# Shaping a minibinder against a Nocardia HNH domain protein

The target, an HNH nuclease domain-containing protein from Nocardia: MSTWPKSRPRSPRRRYTGATPAVLMLVKSRAGGRCERCAAPIPTTAEVHHRIPRGMGGTRDPRVNRPSALVVLCPQCHRRIESYREKARLDGWLVRRTSNPAEVAIESRLHGRVLLADDGSVVSVGGDAA

The starting minibinder, 91 residues long: MSRRLTRAERRRAFREELEFRKRAYPIIAKNYARIVAEWVAVGLRLLDEEKGTEEDLERFKALAGLIAELGEFLGEEPENLLEDIEELRRM

Two binder helices face a site made of the target's helical stretch from P21 to R30, the following loop through R34, and neighbors including T44, P67 and G120. The structures here are modeled, so read every binding effect as a prediction, not a measurement.

Each mutant is compared with the parent, the best design up to that point. Swaps always refer to the binder.

## A binder loop and the two helical faces

G52 lies in a binder loop, with no lasting target contact. What does G52A do to the predicted strength of the complex? Nothing notable. Alanine stays clear of the target too, and the parent is kept.

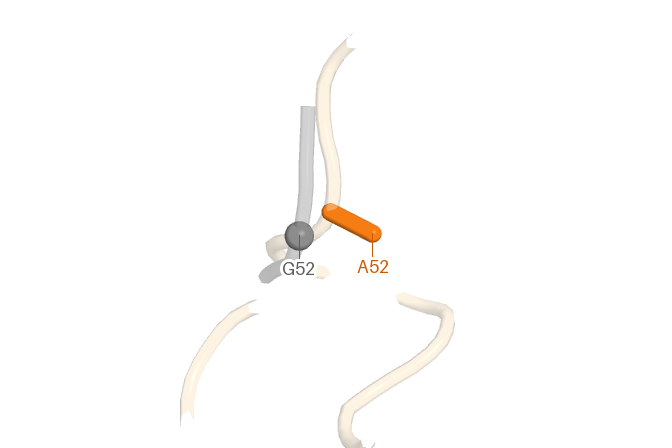
G52A has no target residue near enough to draw; close-ups show old side chains in gray, new ones in orange and target residues in blue. Only one of the repeated predictions is pictured each time, with dashes for its possible hydrogen bonds; the description keeps to bonds found in a majority of the models.

On helix 1, F20 rests against target A22, V23, L26 and P67. On helix 2, E69 lies against target M25 and forms a salt bridge with K28. How should F20Y/E69I rank against the parent in predicted binding? Level with it, so neither swap is kept. Tyrosine retains the patch except for P67, while isoleucine meets target M25 and T44. The salt bridge appears dispensable, at least in this pairing.

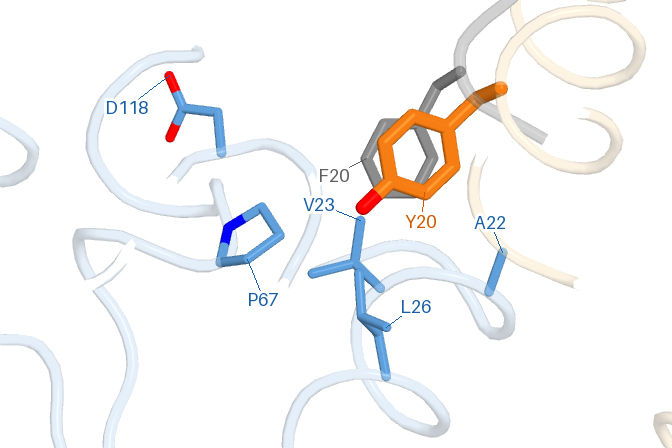
F20Y beside target A22, V23, L26, P67 and D118.

I27 on helix 1 touches target L26 and D119, and A62 on helix 2 touches target P43. Does I27M/A62V strengthen or weaken the modeled complex? It strengthens it, and this mutant becomes the parent. Methionine keeps target L26 and reaches G120 and S121, while valine meets I42. A longer, flexible side chain may fit the target's strand better, but the two swaps share the credit.

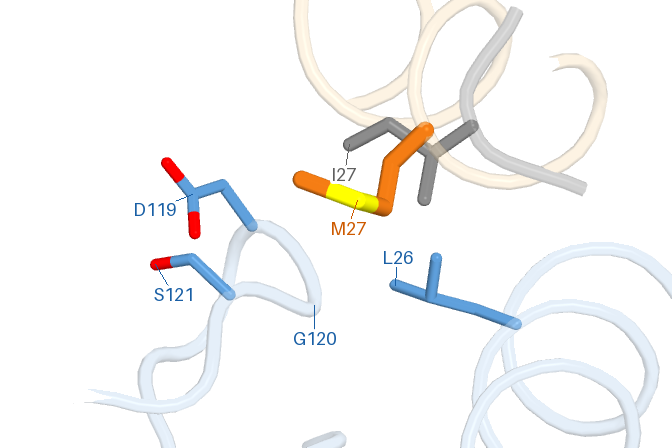
I27M among target L26, D119, G120 and S121.

## Along helix 2

L5, in a loop near the binder's start, has no regular partner. R59 hydrogen-bonds to the backbone of target G32 and G33 and lies against target R34, a like charge. How does L5M/R59F stack up against the parent on predicted binding? Roughly level. Methionine remains free, and phenylalanine leans on target R34 and P41. Relief from repulsion may offset the lost hydrogen bonds.

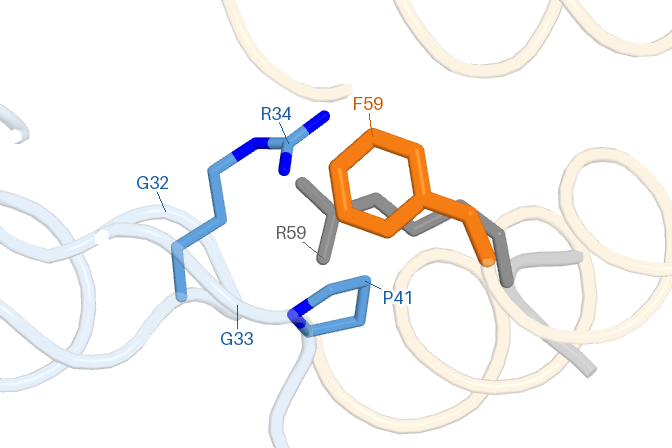
R59F near target G32, G33, R34 and P41.

E72 has no persistent contact with the target. What is E72D expected to do to the strength of the complex? Very little. The shorter acid only grazes target R8, and the parent stays.

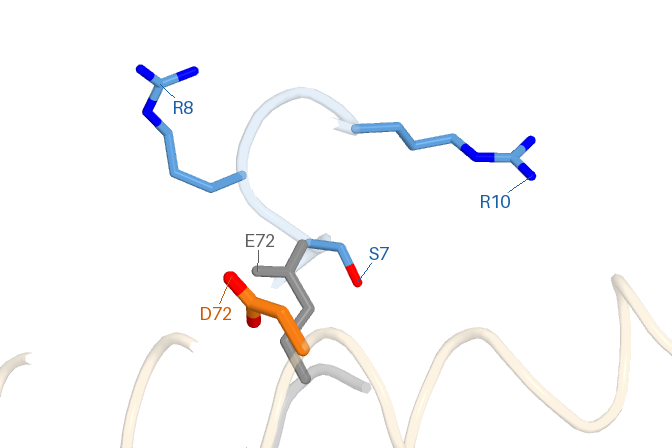
E72D near target S7, R8 and R10.

Next to R59 and its backbone hydrogen bonds, L63 just brushes target G32. Where should R59N/L63N rank in predicted binding? Alongside the parent. N59 only skims target R34 and P41, but N63 now hydrogen-bonds to the backbone of G32. Binder E55 also replaces E38 as the salt-bridge partner of target R34. These exchanges seem to balance.

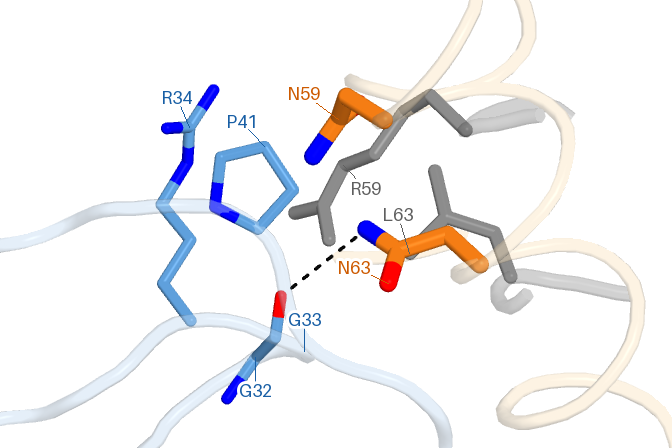
R59N/L63N by target G32, G33, R34 and P41.

## Around target M25 and S29

L70 on helix 2 nestles against target M25 and S29. Is L70W predicted to strengthen or weaken the complex? To weaken it, so leucine stays. Tryptophan keeps only M25. Binder R34 loses its hydrogen bond to the backbone of target S29, and binder E38 loses its salt bridge to target R34. The bulky ring probably disturbs a close fit.

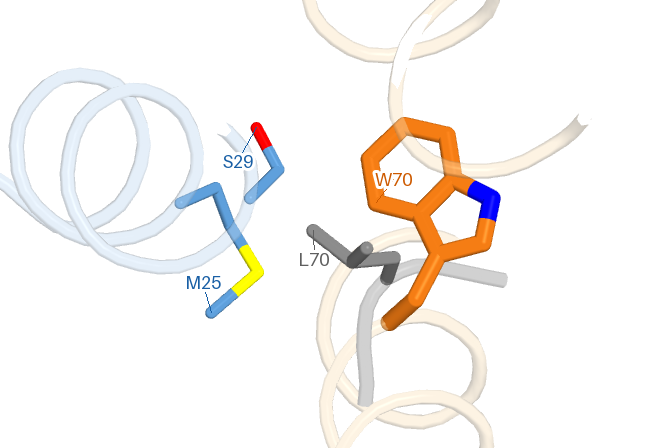
L70W with target M25 and S29.

N31 on helix 1 touches and hydrogen-bonds to target S29, while E69 engages target M25 and K28. How does N31E/E69R compare with the parent on computed binding? Far behind it. The model cannot place this mutant reliably, so there are no new contacts to read. A charge crowded against target S29 could be costly, as could arginine facing target K28, but neither is isolated.

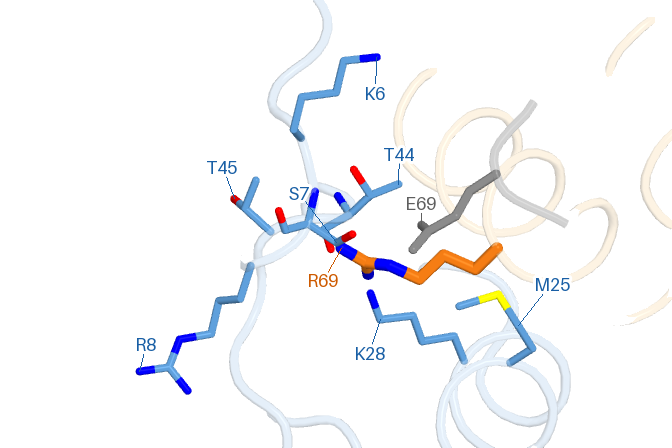
E69R laid onto the parent's pose, near target R8, M25, K28 and T44.

Now N31, the partner of target S29, changes alone. What does N31F do to the modeled strength of the complex? It weakens it. The ring spreads across target L26, S29, R30 and G120, yet it cannot replace asparagine's hydrogen bond, and binder R34 loses its bond to the S29 backbone too. Broader contact apparently fails to repay the loss of well-placed polar groups.

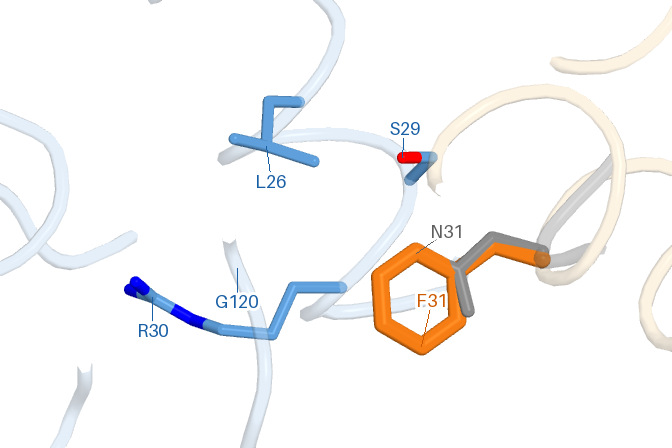
N31F among target L26, S29, R30 and G120.

## Helix 1 and the loop at target G32

Binder R21 on helix 1 sits near the like-charged target R14, and L66 on helix 2 covers target G32. How should R21G/L66P rank against the parent in predicted binding? About level. The binder shifts, with glycine making no contact and proline grazing target G33. Both residues usually destabilize helices, but new contacts, including a salt bridge from binder E17 to target R13, may compensate. The parent is retained.

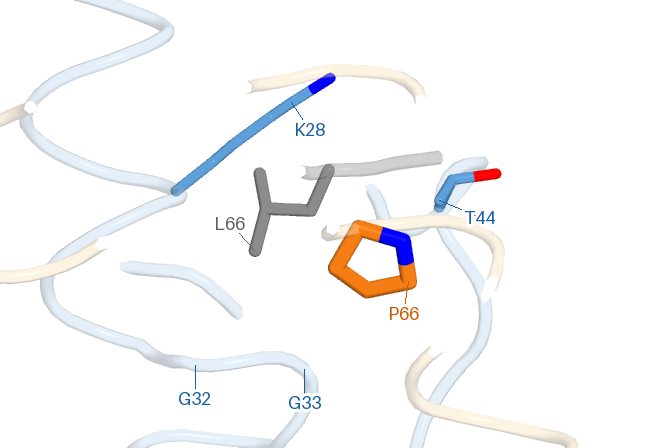
L66P near target K28, G32, G33 and T44.

A24 on helix 1 lightly touches target L26, and L66 is back over target G32. Does A24E/L66D strengthen or weaken the complex in the prediction? It weakens it greatly, and no dependable binding arrangement emerges. Both swaps put acids into largely nonpolar surroundings, where shedding water is expensive. Since the mutant with proline at 66 holds level, added charge is a likelier cause than the loss of leucine, though either swap could be responsible.

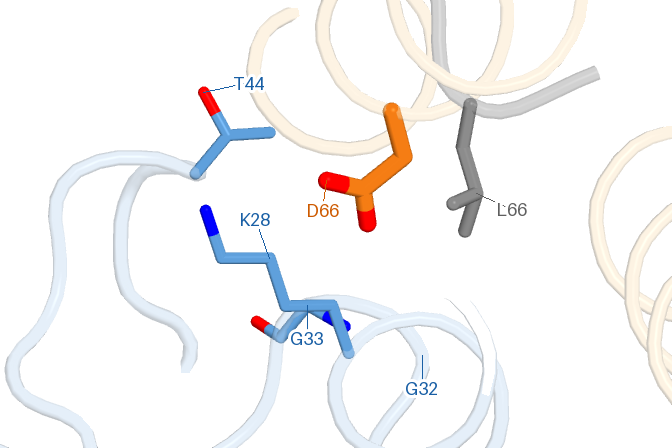
L66D near target K28, G32, G33 and T44.

## The edges of the interface

R59 bonds to the backbone of target G32 and G33, and V62 touches target I42. How does R59L/V62A stack up on predicted binding? Roughly even with the parent. The binder moves, bringing leucine against target R34 and P41 and alanine against G33. Undoing the valine without a clear cost hints that M27 drives the earlier gain, although the accompanying swap clouds that inference.

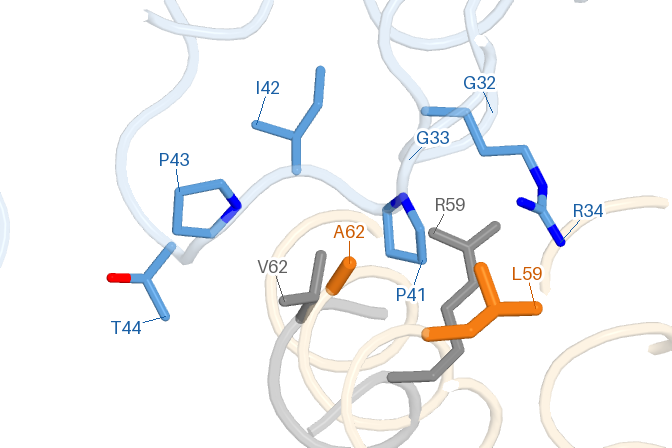
R59L/V62A near target G32, G33, R34, P41 and I42.

E58 and E76, both on helix 2, lack stable target partners. What does E58K/E76V do to the predicted strength of the complex? Nothing much. The binder settles differently, but neither new side chain engages the target, and the swaps are dropped.

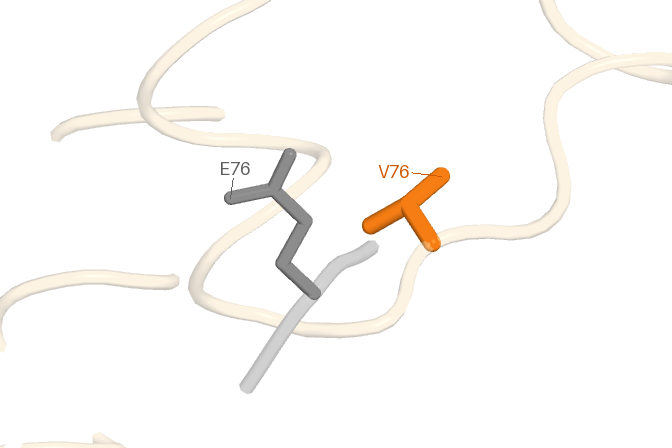
E76V with the parent laid onto the new pose, and no target residue near enough to draw.

Binder P26 sits within helix 1 and makes no sustained target contact. How should P26K rank against the parent in computed binding? Above it, making this mutant the new parent. Lysine finds no partner either, so direct contact does not explain the gain. Proline lacks the backbone NH that a helix uses for hydrogen bonding, and replacing it may steady the segment carrying M27 and N31.

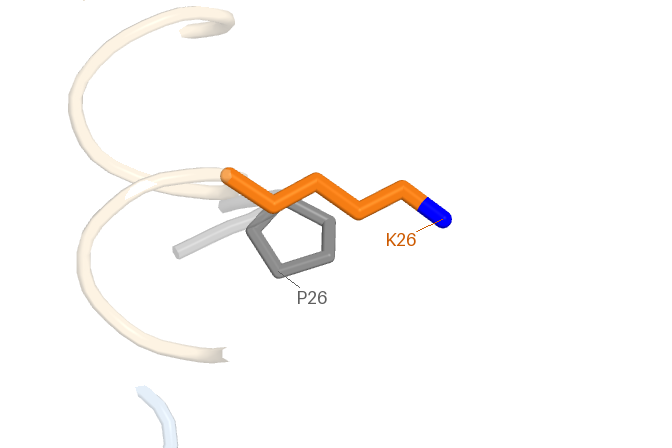
P26K, with no target residue close enough to show.

E17 on helix 1 grazes target T20, while E69 still meets target M25 and K28. Is E17Y/E69N expected to strengthen or weaken the complex? To weaken it sharply. The binder shifts, tyrosine finds no partner, asparagine scarcely reaches target M25, and binder F20 leaves target L26. Given the earlier tolerance of isoleucine at 69, lost packing against M25 may matter more than the lost salt bridge, though E17Y could also contribute.

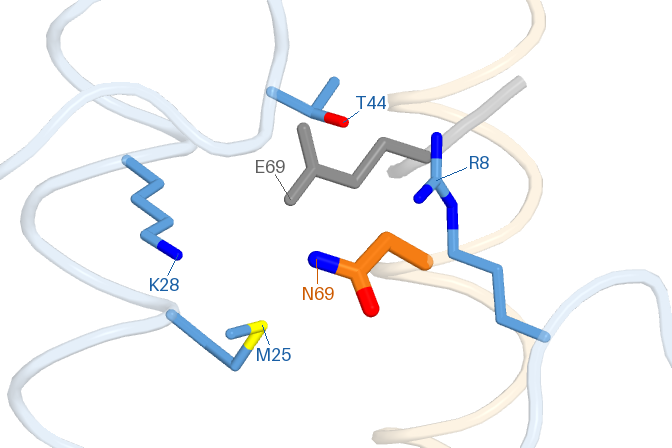
E69N near target R8, M25, K28 and T44.

F14 on helix 1 does not regularly touch the target. How does F14K compare with the parent on modeled binding? About the same. Lysine also stays out of the interface, and the swap is not kept.

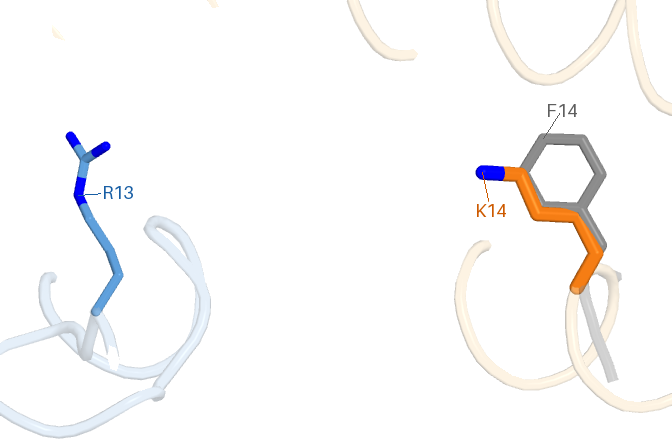
F14K near target R13.

E17 makes its glancing contact with target T20, and E72 has no partner. What does E17D/E72D do to the predicted strength of the complex? Nothing of note. Neither aspartate holds the target, and a new salt bridge between binder D84 and target R13 brings no evident benefit.

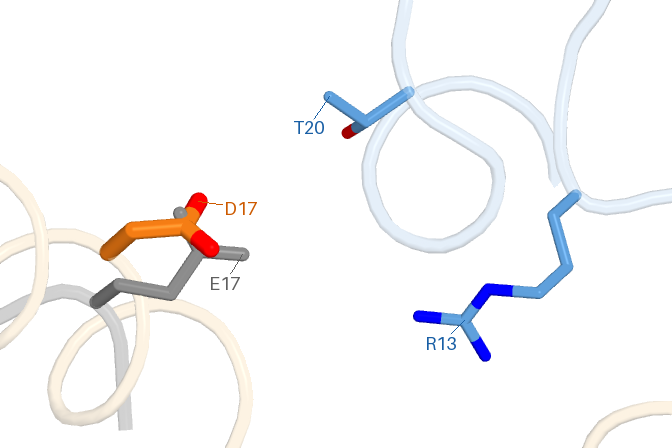
E17D near target R13 and T20.

## What the target favors

The best design carries P26K/I27M/A62V. It is predicted to bind far better than the start, with a confidently modeled interface.

Its sequence: MSRRLTRAERRRAFREELEFRKRAYKMIAKNYARIVAEWVAVGLRLLDEEKGTEEDLERFKVLAGLIAELGEFLGEEPENLLEDIEELRRM

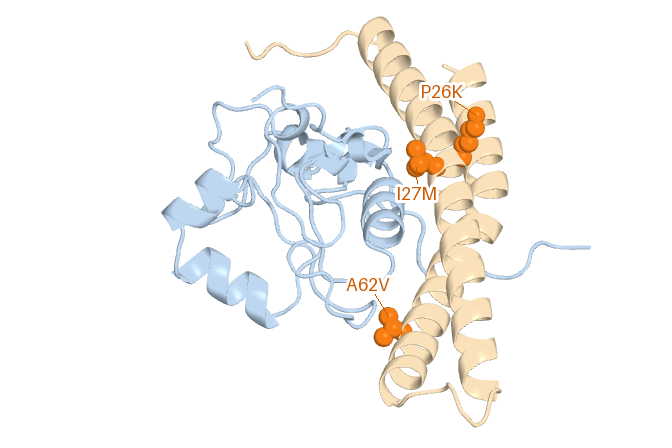
The final complex, with the target pale blue, the binder pale orange and side chains that differ from the start as orange spheres.

The predictions favor a nonpolar face over the target's helix. Binder F20, M27 and I28 surround target L26, with M27 extending to G120 and S121. Binder L70 and F73 cover target M25, and leucine suits position 70 better than tryptophan. Position 69 seems to need good packing against M25, which glutamate and isoleucine both supply.

At target S29, the models favor a compact, neutral hydrogen-bonding residue at binder position 31, supported by the backbone bond from binder R34. Behind this face, helix 1 does better with lysine than proline at 26. Position 59 accepts varied chemistry, and most peripheral swaps change little.

The predictions argue against large rings at binder positions 31 and 70. They also urge caution with acids at 24, 31 and 66, arginine or asparagine at 69, and tyrosine at 17, although those swaps appear only in pairs and cannot be blamed individually.